The target is a bacterial DNA breaking-rejoining protein, or possibly one domain of it.

Target sequence: MTRLFLSLVAALLAANTVLADDIRTERVRFHKGASSATVEGRIRGYESVDYLLGAREGQLMNVSMATDNRSNYFNVIAPGKTNEAMFIGSISGNQFEGTLPASGDYKIRVYLMRNAARRDEAAKYRLEMIVN

Starting nanobody binder, numbered sequentially like the target: QVQLVETGGGLVQPGGSLRLSCAASGFDLDDYNMGWARQVPGKGLEWVSYILDIDAYQYQDSVKGRFTISRDNAKSTVYLQMNSLKPEDTAVYYCATVGPRLFGTPGPDSWGQGTQVTVSS

This is the structural model for those sequences.
Amino acid sequence: MTRLFLSLVAALLAANTVLADDIRTERVRFHKGASSATVEGRIRGYESVDYLLGAREGQLMNVSMATDNRSNYFNVIAPGKTNEAMFIGSISGNQFEGTLPASGDYKIRVYLMRNAARRDEAAKYRLEMIVN
Amino acid sequence: QVQLVETGGGLVQPGGSLRLSCAASGFDLDDYNMGWARQVPGKGLEWVSYILDIDAYQYQDSVKGRFTISRDNAKSTVYLQMNSLKPEDTAVYYCATVGPRLFGTPGPDSWGQGTQVTVSS
Repeated sequence: MTRLFLSLVAALLAANTVLADDIRTERVRFHKGASSATVEGRIRGYESVDYLLGAREGQLMNVSMATDNRSNYFNVIAPGKTNEAMFIGSISGNQFEGTLPASGDYKIRVYLMRNAARRDEAAKYRLEMIVN
Repeated sequence: QVQLVETGGGLVQPGGSLRLSCAASGFDLDDYNMGWARQVPGKGLEWVSYILDIDAYQYQDSVKGRFTISRDNAKSTVYLQMNSLKPEDTAVYYCATVGPRLFGTPGPDSWGQGTQVTVSS
């Protein structure tokens, strides 16, 4: 009974881990001497992509996204944060400008809002990132 | 008919704690970003915290480390745990739904009647 219960819990955790594995991570690299990059991507359902962008405290970051799905947004997550965002696109829109509070890897997380994700909607997007 | 009802306010000494609750009805809490805003005496309405349907959250700088936003979708309820309260936290606190399609700037789409929090010796 107890070991069977623990096995069921482990299976549920493994299922949650599989859902978390839908998060792709892509490093953003600027061409030598450039201060901007543009990427095109697509996501479906509960998929998300973390774009890693190295930057320094005090730099000005601009991020914008064009998308074919009204429920497709991005968040900006500072180095050392997991769930706390410094910018939430589904509240503020698909345009961010801010002075960076820390040096390190910033995550630009592209996602669909839960209602669209539950409907298995898809989004094609173009993401422009600028660090000065 | 969307309804948001805030409870849990009251009078508390500096350094004390309160937990605010926001009971939501008339919509699926899962589908909305939620937030807390406050009306500080002599000032306008200011945001306090946001929470997305997926665990992402954000806090105003003045409350970071002291306040925690959470949601329980099964109970259709949003919470604000307020610790280490200061006199400047005195305000009427409102729960709200927040949507980007209505604003060039953040703001509530729907809100409740509010709950008073008073931090005084």

Every structure and binding effect described here is a computational prediction, not a measurement.

Mutant 1 changes the binder by D53->Q/D55->T/P100->Q. In the starting design, our first reference, D53 of CDR2 rests against target R114, D55 grazes target N83, and P100 of CDR3 lies against target Y73 and S90. The predicted loss is large, and the reference stands. The mutant cannot be placed reliably on the target. Removing an acid beside an arginine or a rigid proline from a loop could each be costly, but the three mutations cannot be separated.

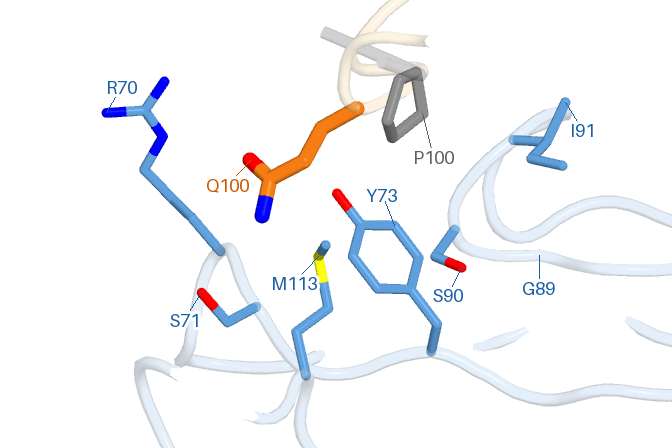
P100->Q overlaid on the reference pose near target Y73, S90 and M113, with the old side chain gray, the new one orange and target residues blue. In every panel, a dashed line is a polar contact in that particular model; the text goes by what most predictions agree on, which may be fewer bonds.

Mutant 2 carries only D55->G, removing the side chain of a residue in marginal contact with target N83. The modelled interface improves, and this becomes the reference. G55 remains peripheral, but binder D53 now reaches target M113, and binder I54 meets target Y111 and R114. Binder N33 and L52 give up contacts with target I91 and Y111, respectively. Glycine allows backbone angles that other residues resist, so it probably lets CDR2 settle more comfortably.

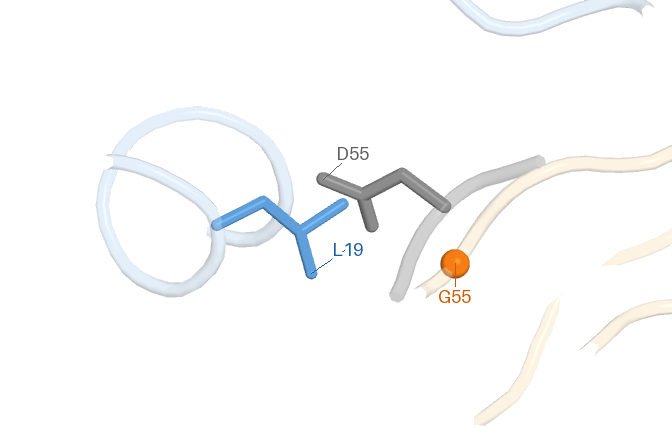
D55->G with the old binder overlaid on the new pose and target L19 drawn.

Mutant 3 is D30->S/Y57->W/Y59->P. Binder D30 skims target R114 and R118, and Y59 leans on target E84. Binder Y57 forms backbone-to-backbone hydrogen bonds with target N83 and A85 while lying against N83 and E84. The combination is computed to be strongly unfavorable and is dropped. W57 and P59 keep the old contacts, S30 drifts from R118, and binder L52 and R101 gain target Y111 and Y73, respectively. These contacts do not explain the loss, although proline may strain the strand.

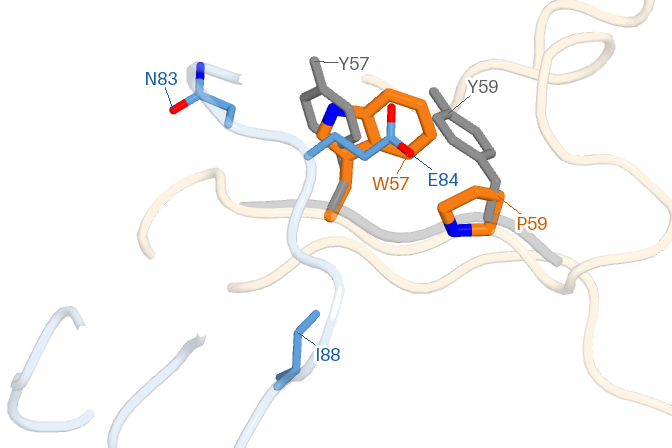
Y57->W/Y59->P beside target N83, E84 and I88.

Mutant 4, Y57->R, replaces just the binder ring that lies along target N83 and E84. It is predicted to be very harmful, so tyrosine stays. R57 preserves the backbone hydrogen bonds but loses the side-chain packing. A positive charge near E84 might look attractive, yet no salt bridge appears, and a flexible arginine seems a poor substitute for a flat ring.

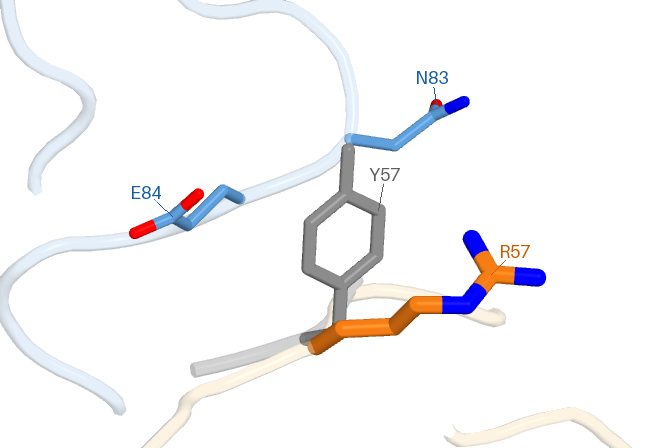
Y57->R beside target N83 and E84.

Mutant 5, L102->F/F103->E, alters two CDR3 residues that have no lasting contact with the target. The result is a predicted gain, and both mutations enter the reference. F102 now lies against target R70, while E103 stays clear of the interface. Aromatic rings pair well with arginine, which may account for the gain, though replacing a greasy side chain at 103 with a charged one could also contribute.

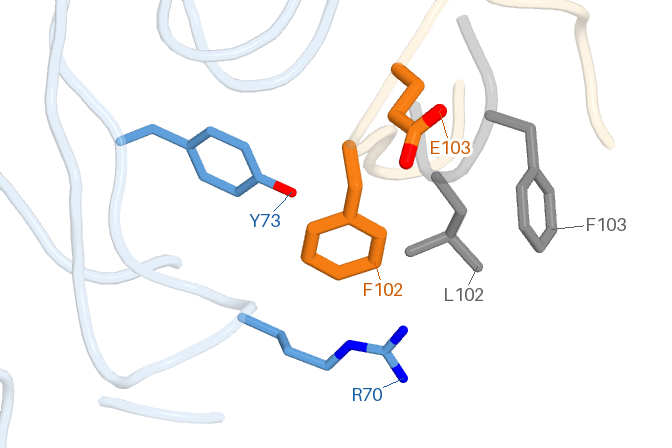
L102->F/F103->E with target R70 and Y73.

Mutant 6 makes two conservative mutations, L52->I/D53->E. Binder L52 touches target I88, while D53 rests against target M113 and R114 and hydrogen-bonds to the R114 backbone. The modelled interface deteriorates, and the reference is kept. E53 retains the aspartate's contacts and I52 adds target I91 and Y111, but the salt bridge from binder framework K64 to target E84 disappears. Small changes of shape may shift the binder enough to cost a distant interaction.

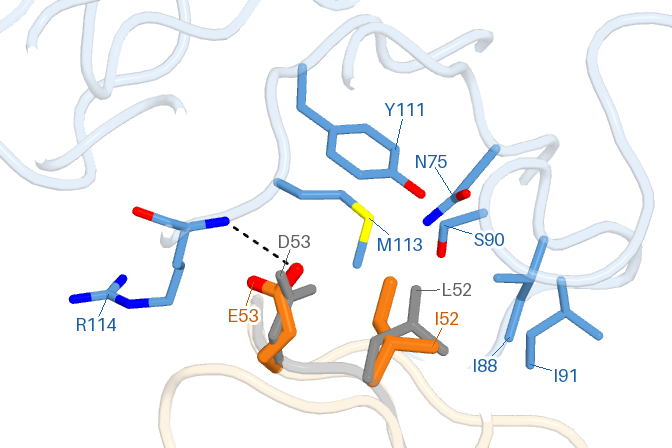
L52->I/D53->E among target I88, I91, Y111, M113 and R114.

Mutant 7, G55->T, puts a side chain back at the binder position that brushes target N83. A large predicted loss follows, and glycine is retained. No dependable pose emerges. Since the starting aspartate still permitted one, the likely difficulty is threonine's branching next to the backbone, which restricts the shapes this loop can adopt.

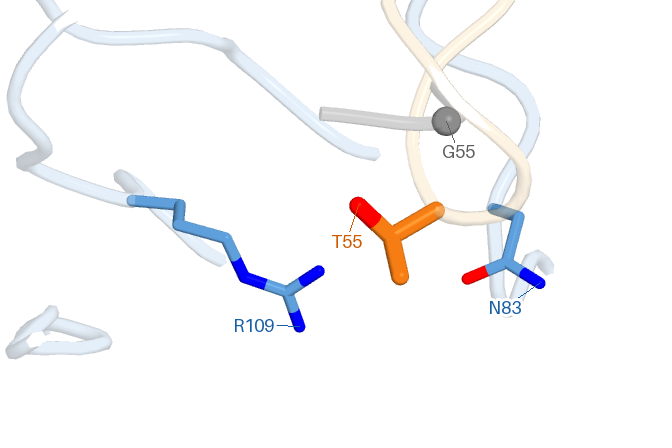
G55->T near target N83 and R109.

Mutant 8 is D31->T/D53->Y/Q58->M. Binder D31 touches target N115 and forms a salt bridge with R118, and D53 holds target M113 and R114. Binder Q58 hydrogen-bonds to the backbone of target M86 and touches I88. The set is predicted to be severely harmful and is discarded. Its position on the target is uncertain. Losing two acids beside arginines, along with a hydrogen-bonding amide, is a plausible collective cause.

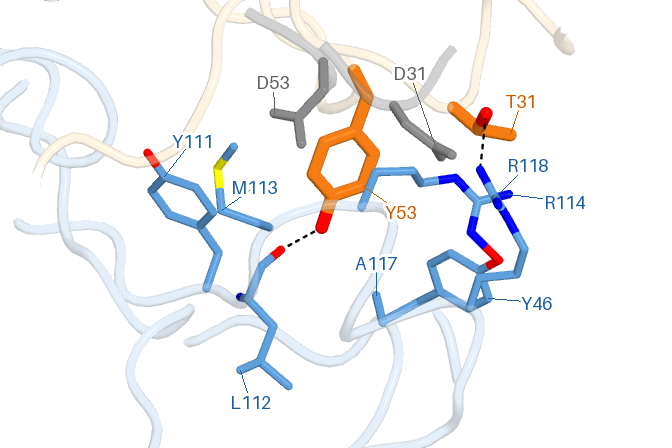
D53->Y/D31->T near target M113, R114 and R118.

Mutant 9, Y57->F, removes only the hydroxyl from the binder ring beside target N83 and E84. It is predicted to be harmless but no improvement, so the reference keeps tyrosine. F57 reproduces the packing and backbone hydrogen bonds, although binder F102 loses touch with target R70. The ring apparently matters here, and the hydroxyl very little.

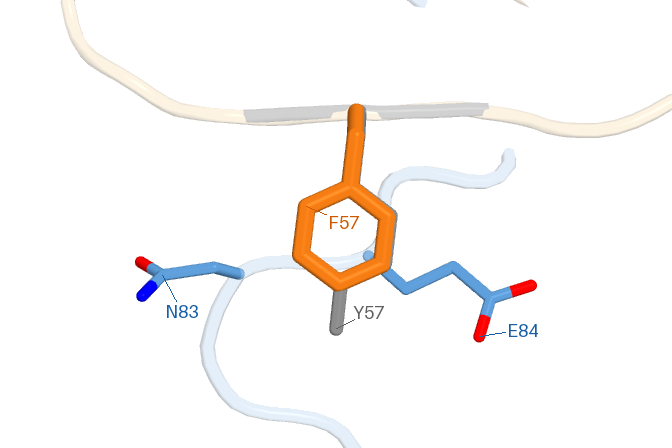
Y57->F beside target N83 and E84, with the old binder overlaid on the new pose.

Mutant 10 combines D31->S/L52->H/P100->S. In the reference, binder D31 engages target N115 and R118, L52 meets target I88, and P100 sits against target Y73 and M113. The mutations are computed to be highly unfavorable, and none is kept. The binding arrangement is no longer well defined. Together they remove a salt bridge and make two nonpolar contacts polar, either of which could be responsible.

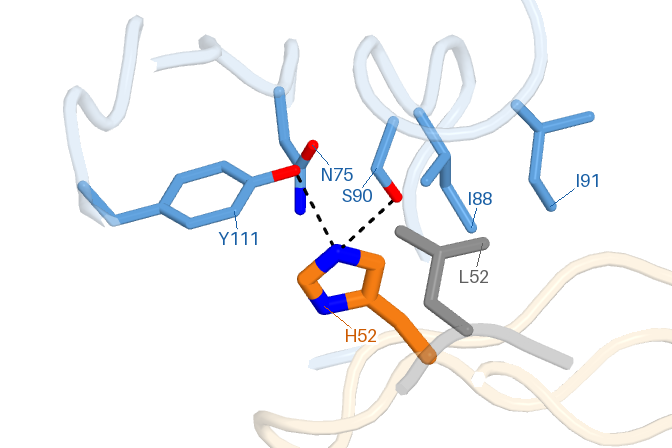
L52->H near target I88, I91 and Y111.

Mutant 11 applies Y57->R to the current reference, with its altered CDR3, where the tyrosine still lies against target N83 and E84. Again the predicted loss is large and the mutation is rejected. As before, the backbone hydrogen bonds survive and the packing does not, which suggests that backbone pairing alone is insufficient.

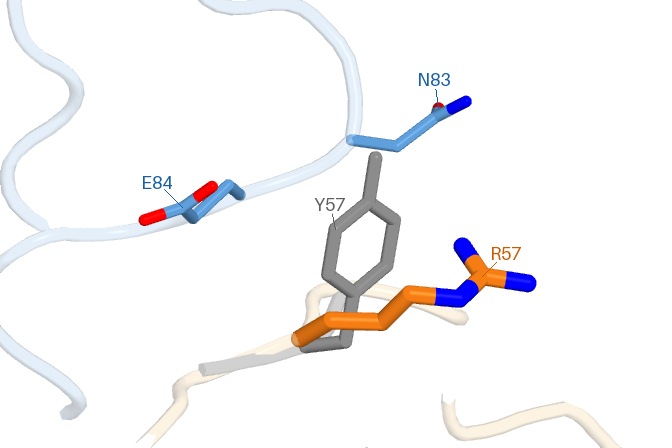
Y57->R next to target N83 and E84.

Mutant 12, N33->W/Y50->W, enlarges binder N33, which hydrogen-bonds to target S90, and Y50, which rests against target I91. The modelled interface deteriorates sharply, leaving the reference unchanged. No trustworthy complex is obtained. Two tryptophans may be too bulky against the short target helix carrying S90 and I91, and the asparagine's hydrogen bond is sacrificed as well.

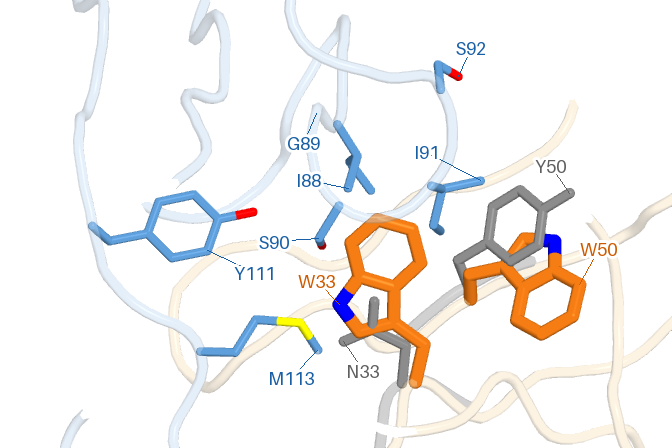
N33->W/Y50->W overlaid on the reference pose near target S90, I91 and M113.

Mutant 13 is D30->Q/P100->E/P106->I. Binder D30 by now forms salt bridges with target R114 and R118, P100 touches target Y73 and M113, and P106 has no persistent partner. The trio is predicted to be very harmful and is set aside. Neutral Q30 only skims the arginines, E100 keeps M113 but loses Y73, and I106 makes no lasting contact. The lost charge pairing probably contributes, and removing two prolines may also loosen CDR3.

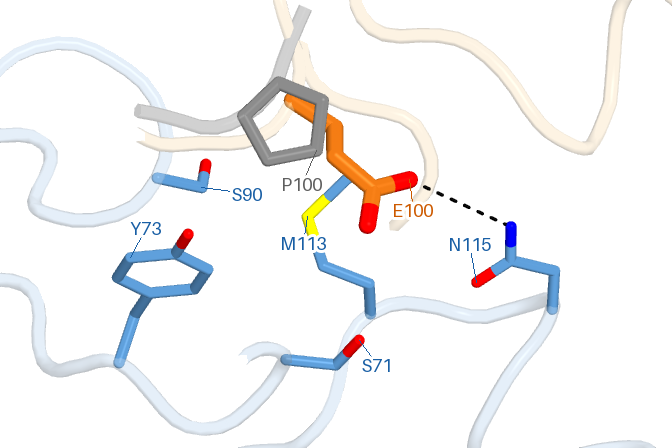
P100->E near target Y73, S90 and M113.

Mutant 14, N33->K, changes only the binder's hydrogen-bond partner for target S90. It is computed to be strongly unfavorable, so asparagine remains. The mutant finds no convincing placement. A long, charged lysine probably cannot reproduce the short amide's hydrogen bond, and would be poorly accommodated near the nonpolar target residues I91 and M113.

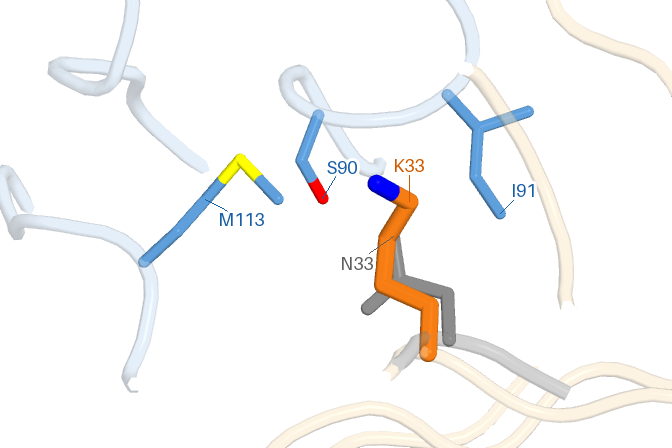
N33->K near target S90, I91 and M113.

Mutant 15, N33->M/L52->A/Y57->F, changes the binder residues facing target S90, I88 and the N83 loop, respectively. The outcome is a predicted loss, and the reference holds. M33 trades the hydrogen bond for packing against target S90, I91 and M113, A52 scarcely reaches I88, and F57 keeps the tyrosine's contacts. Binder A56 gains I88 and binder R101 pairs its backbone with that of S90, but the bridge from binder K64 to target E84 is lost. Because Y57->F alone is neutral, suspicion falls on the other two mutations.

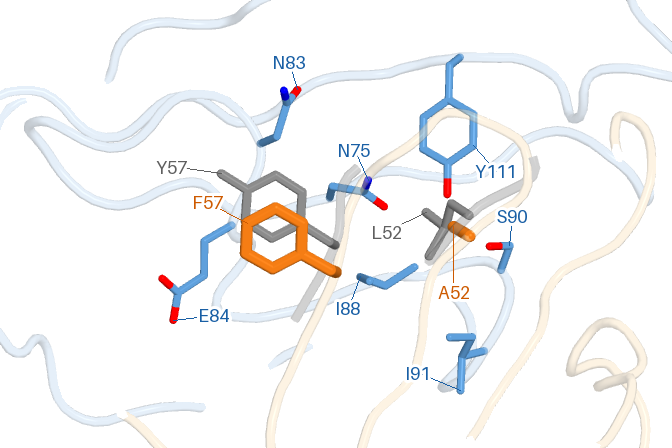
Y57->F/L52->A near target N83, E84 and I88.

Mutant 16 is N33->V/D53->Y/R101->I. Binder N33 bonds to target S90 and D53 engages target M113 and R114, while R101 hydrogen-bonds to the backbone of target I91 and touches S92. The modelled interface deteriorates greatly, and the mutant is abandoned. V33 touches I91 instead, and I101 disengages. Y53 keeps M113 and R114, adds target Y46 and moves its hydrogen bond to the target L112 backbone. Binder D28, D30 and D31 gain interactions with R114, while F102 leaves target R70. The new contacts seemingly fail to make up for the lost hydrogen bonds to the S90 helix.

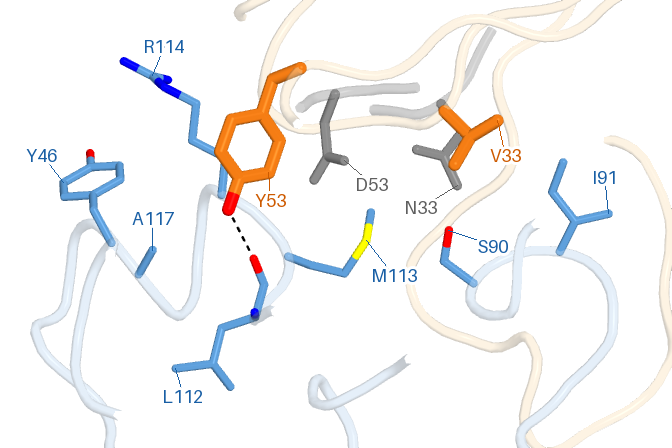
D53->Y/N33->V near target Y46, I91, L112, M113 and R114.

Mutant 17 introduces D30->E/Y32->T/R101->W. Binder D30 bridges to target R114 and R118, Y32 has no stable target contact, and R101 engages target I91 and S92. The set is predicted to be helpful and becomes the reference. E30 keeps only the R118 bridge, and T32 remains out of contact. W101 spreads over target I91, S92 and G93, and its backbone hydrogen-bonds to that of S90. A broad ring covering this helix is an appealing explanation, but no mutant isolates it.

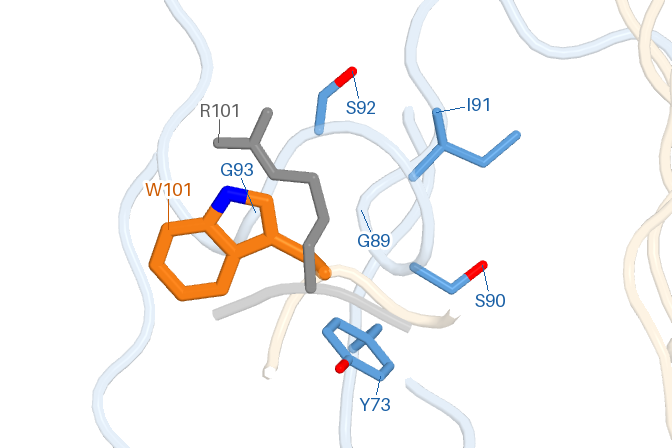
R101->W against target S90, I91, S92 and G93.

Mutant 18, D53->Q/Y57->G/Q58->N, alters the CDR2 residues that hold target M113 and R114, the N83 to A85 loop, and M86 and I88, respectively. The predicted loss is large, and the reference stays. The complex cannot be modelled with any certainty. Removing the ring at 57 fits the earlier losses with arginine, though neutralizing D53 and shortening Q58 may add to the damage.

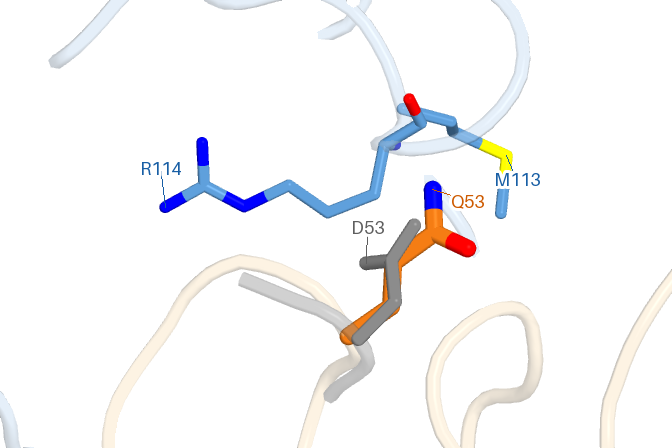
D53->Q overlaid on the reference pose beside target M113 and R114.

The best design overall is mutant 17, which carries D30->E/Y32->T/D55->G/R101->W/L102->F/F103->E. Its interface is modelled with confidence and represents a large predicted gain over the start.

Final binder sequence: QVQLVETGGGLVQPGGSLRLSCAASGFDLEDTNMGWARQVPGKGLEWVSYILDIGAYQYQDSVKGRFTISRDNAKSTVYLQMNSLKPEDTAVYYCATVGPWFEGTPGPDSWGQGTQVTVSS

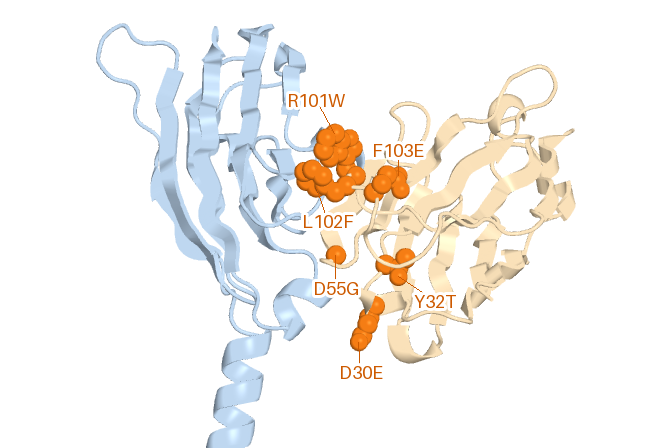
The whole final complex, with the target pale blue, the binder pale orange and side chains that differ from the start as orange spheres.

Against this target, the predictions favor a binder that pairs its backbone with the N83 to A85 loop and covers that loop with a tyrosine or phenylalanine at binder position 57. Alongside, binder Q58 bonds to the target M86 backbone and K64 pairs with target E84. Target I88, I91, Y111 and M113 are met by the largely nonpolar binder residues Y50, L52, I54, V98 and P100, with the small amide of N33 bonding to target S90.

Near target R114 and R118, the favored designs keep acids at binder positions 30, 31 and 53, although none is tested alone. Glycine is preferred at binder position 55. In CDR3, the best design uses aromatic side chains, with W101 over target I91 to G93 and F102 against target R70 and Y73, each acquired together with other mutations.

The clearest things to avoid in the binder, each predicted to be very harmful by itself, are arginine at 57, threonine at 55 and lysine at 33. Combinations that replace N33, neutralize the acids or remove P100 also fare poorly, and added contacts are no sure sign of a predicted gain when they come at the cost of existing hydrogen bonds or salt bridges.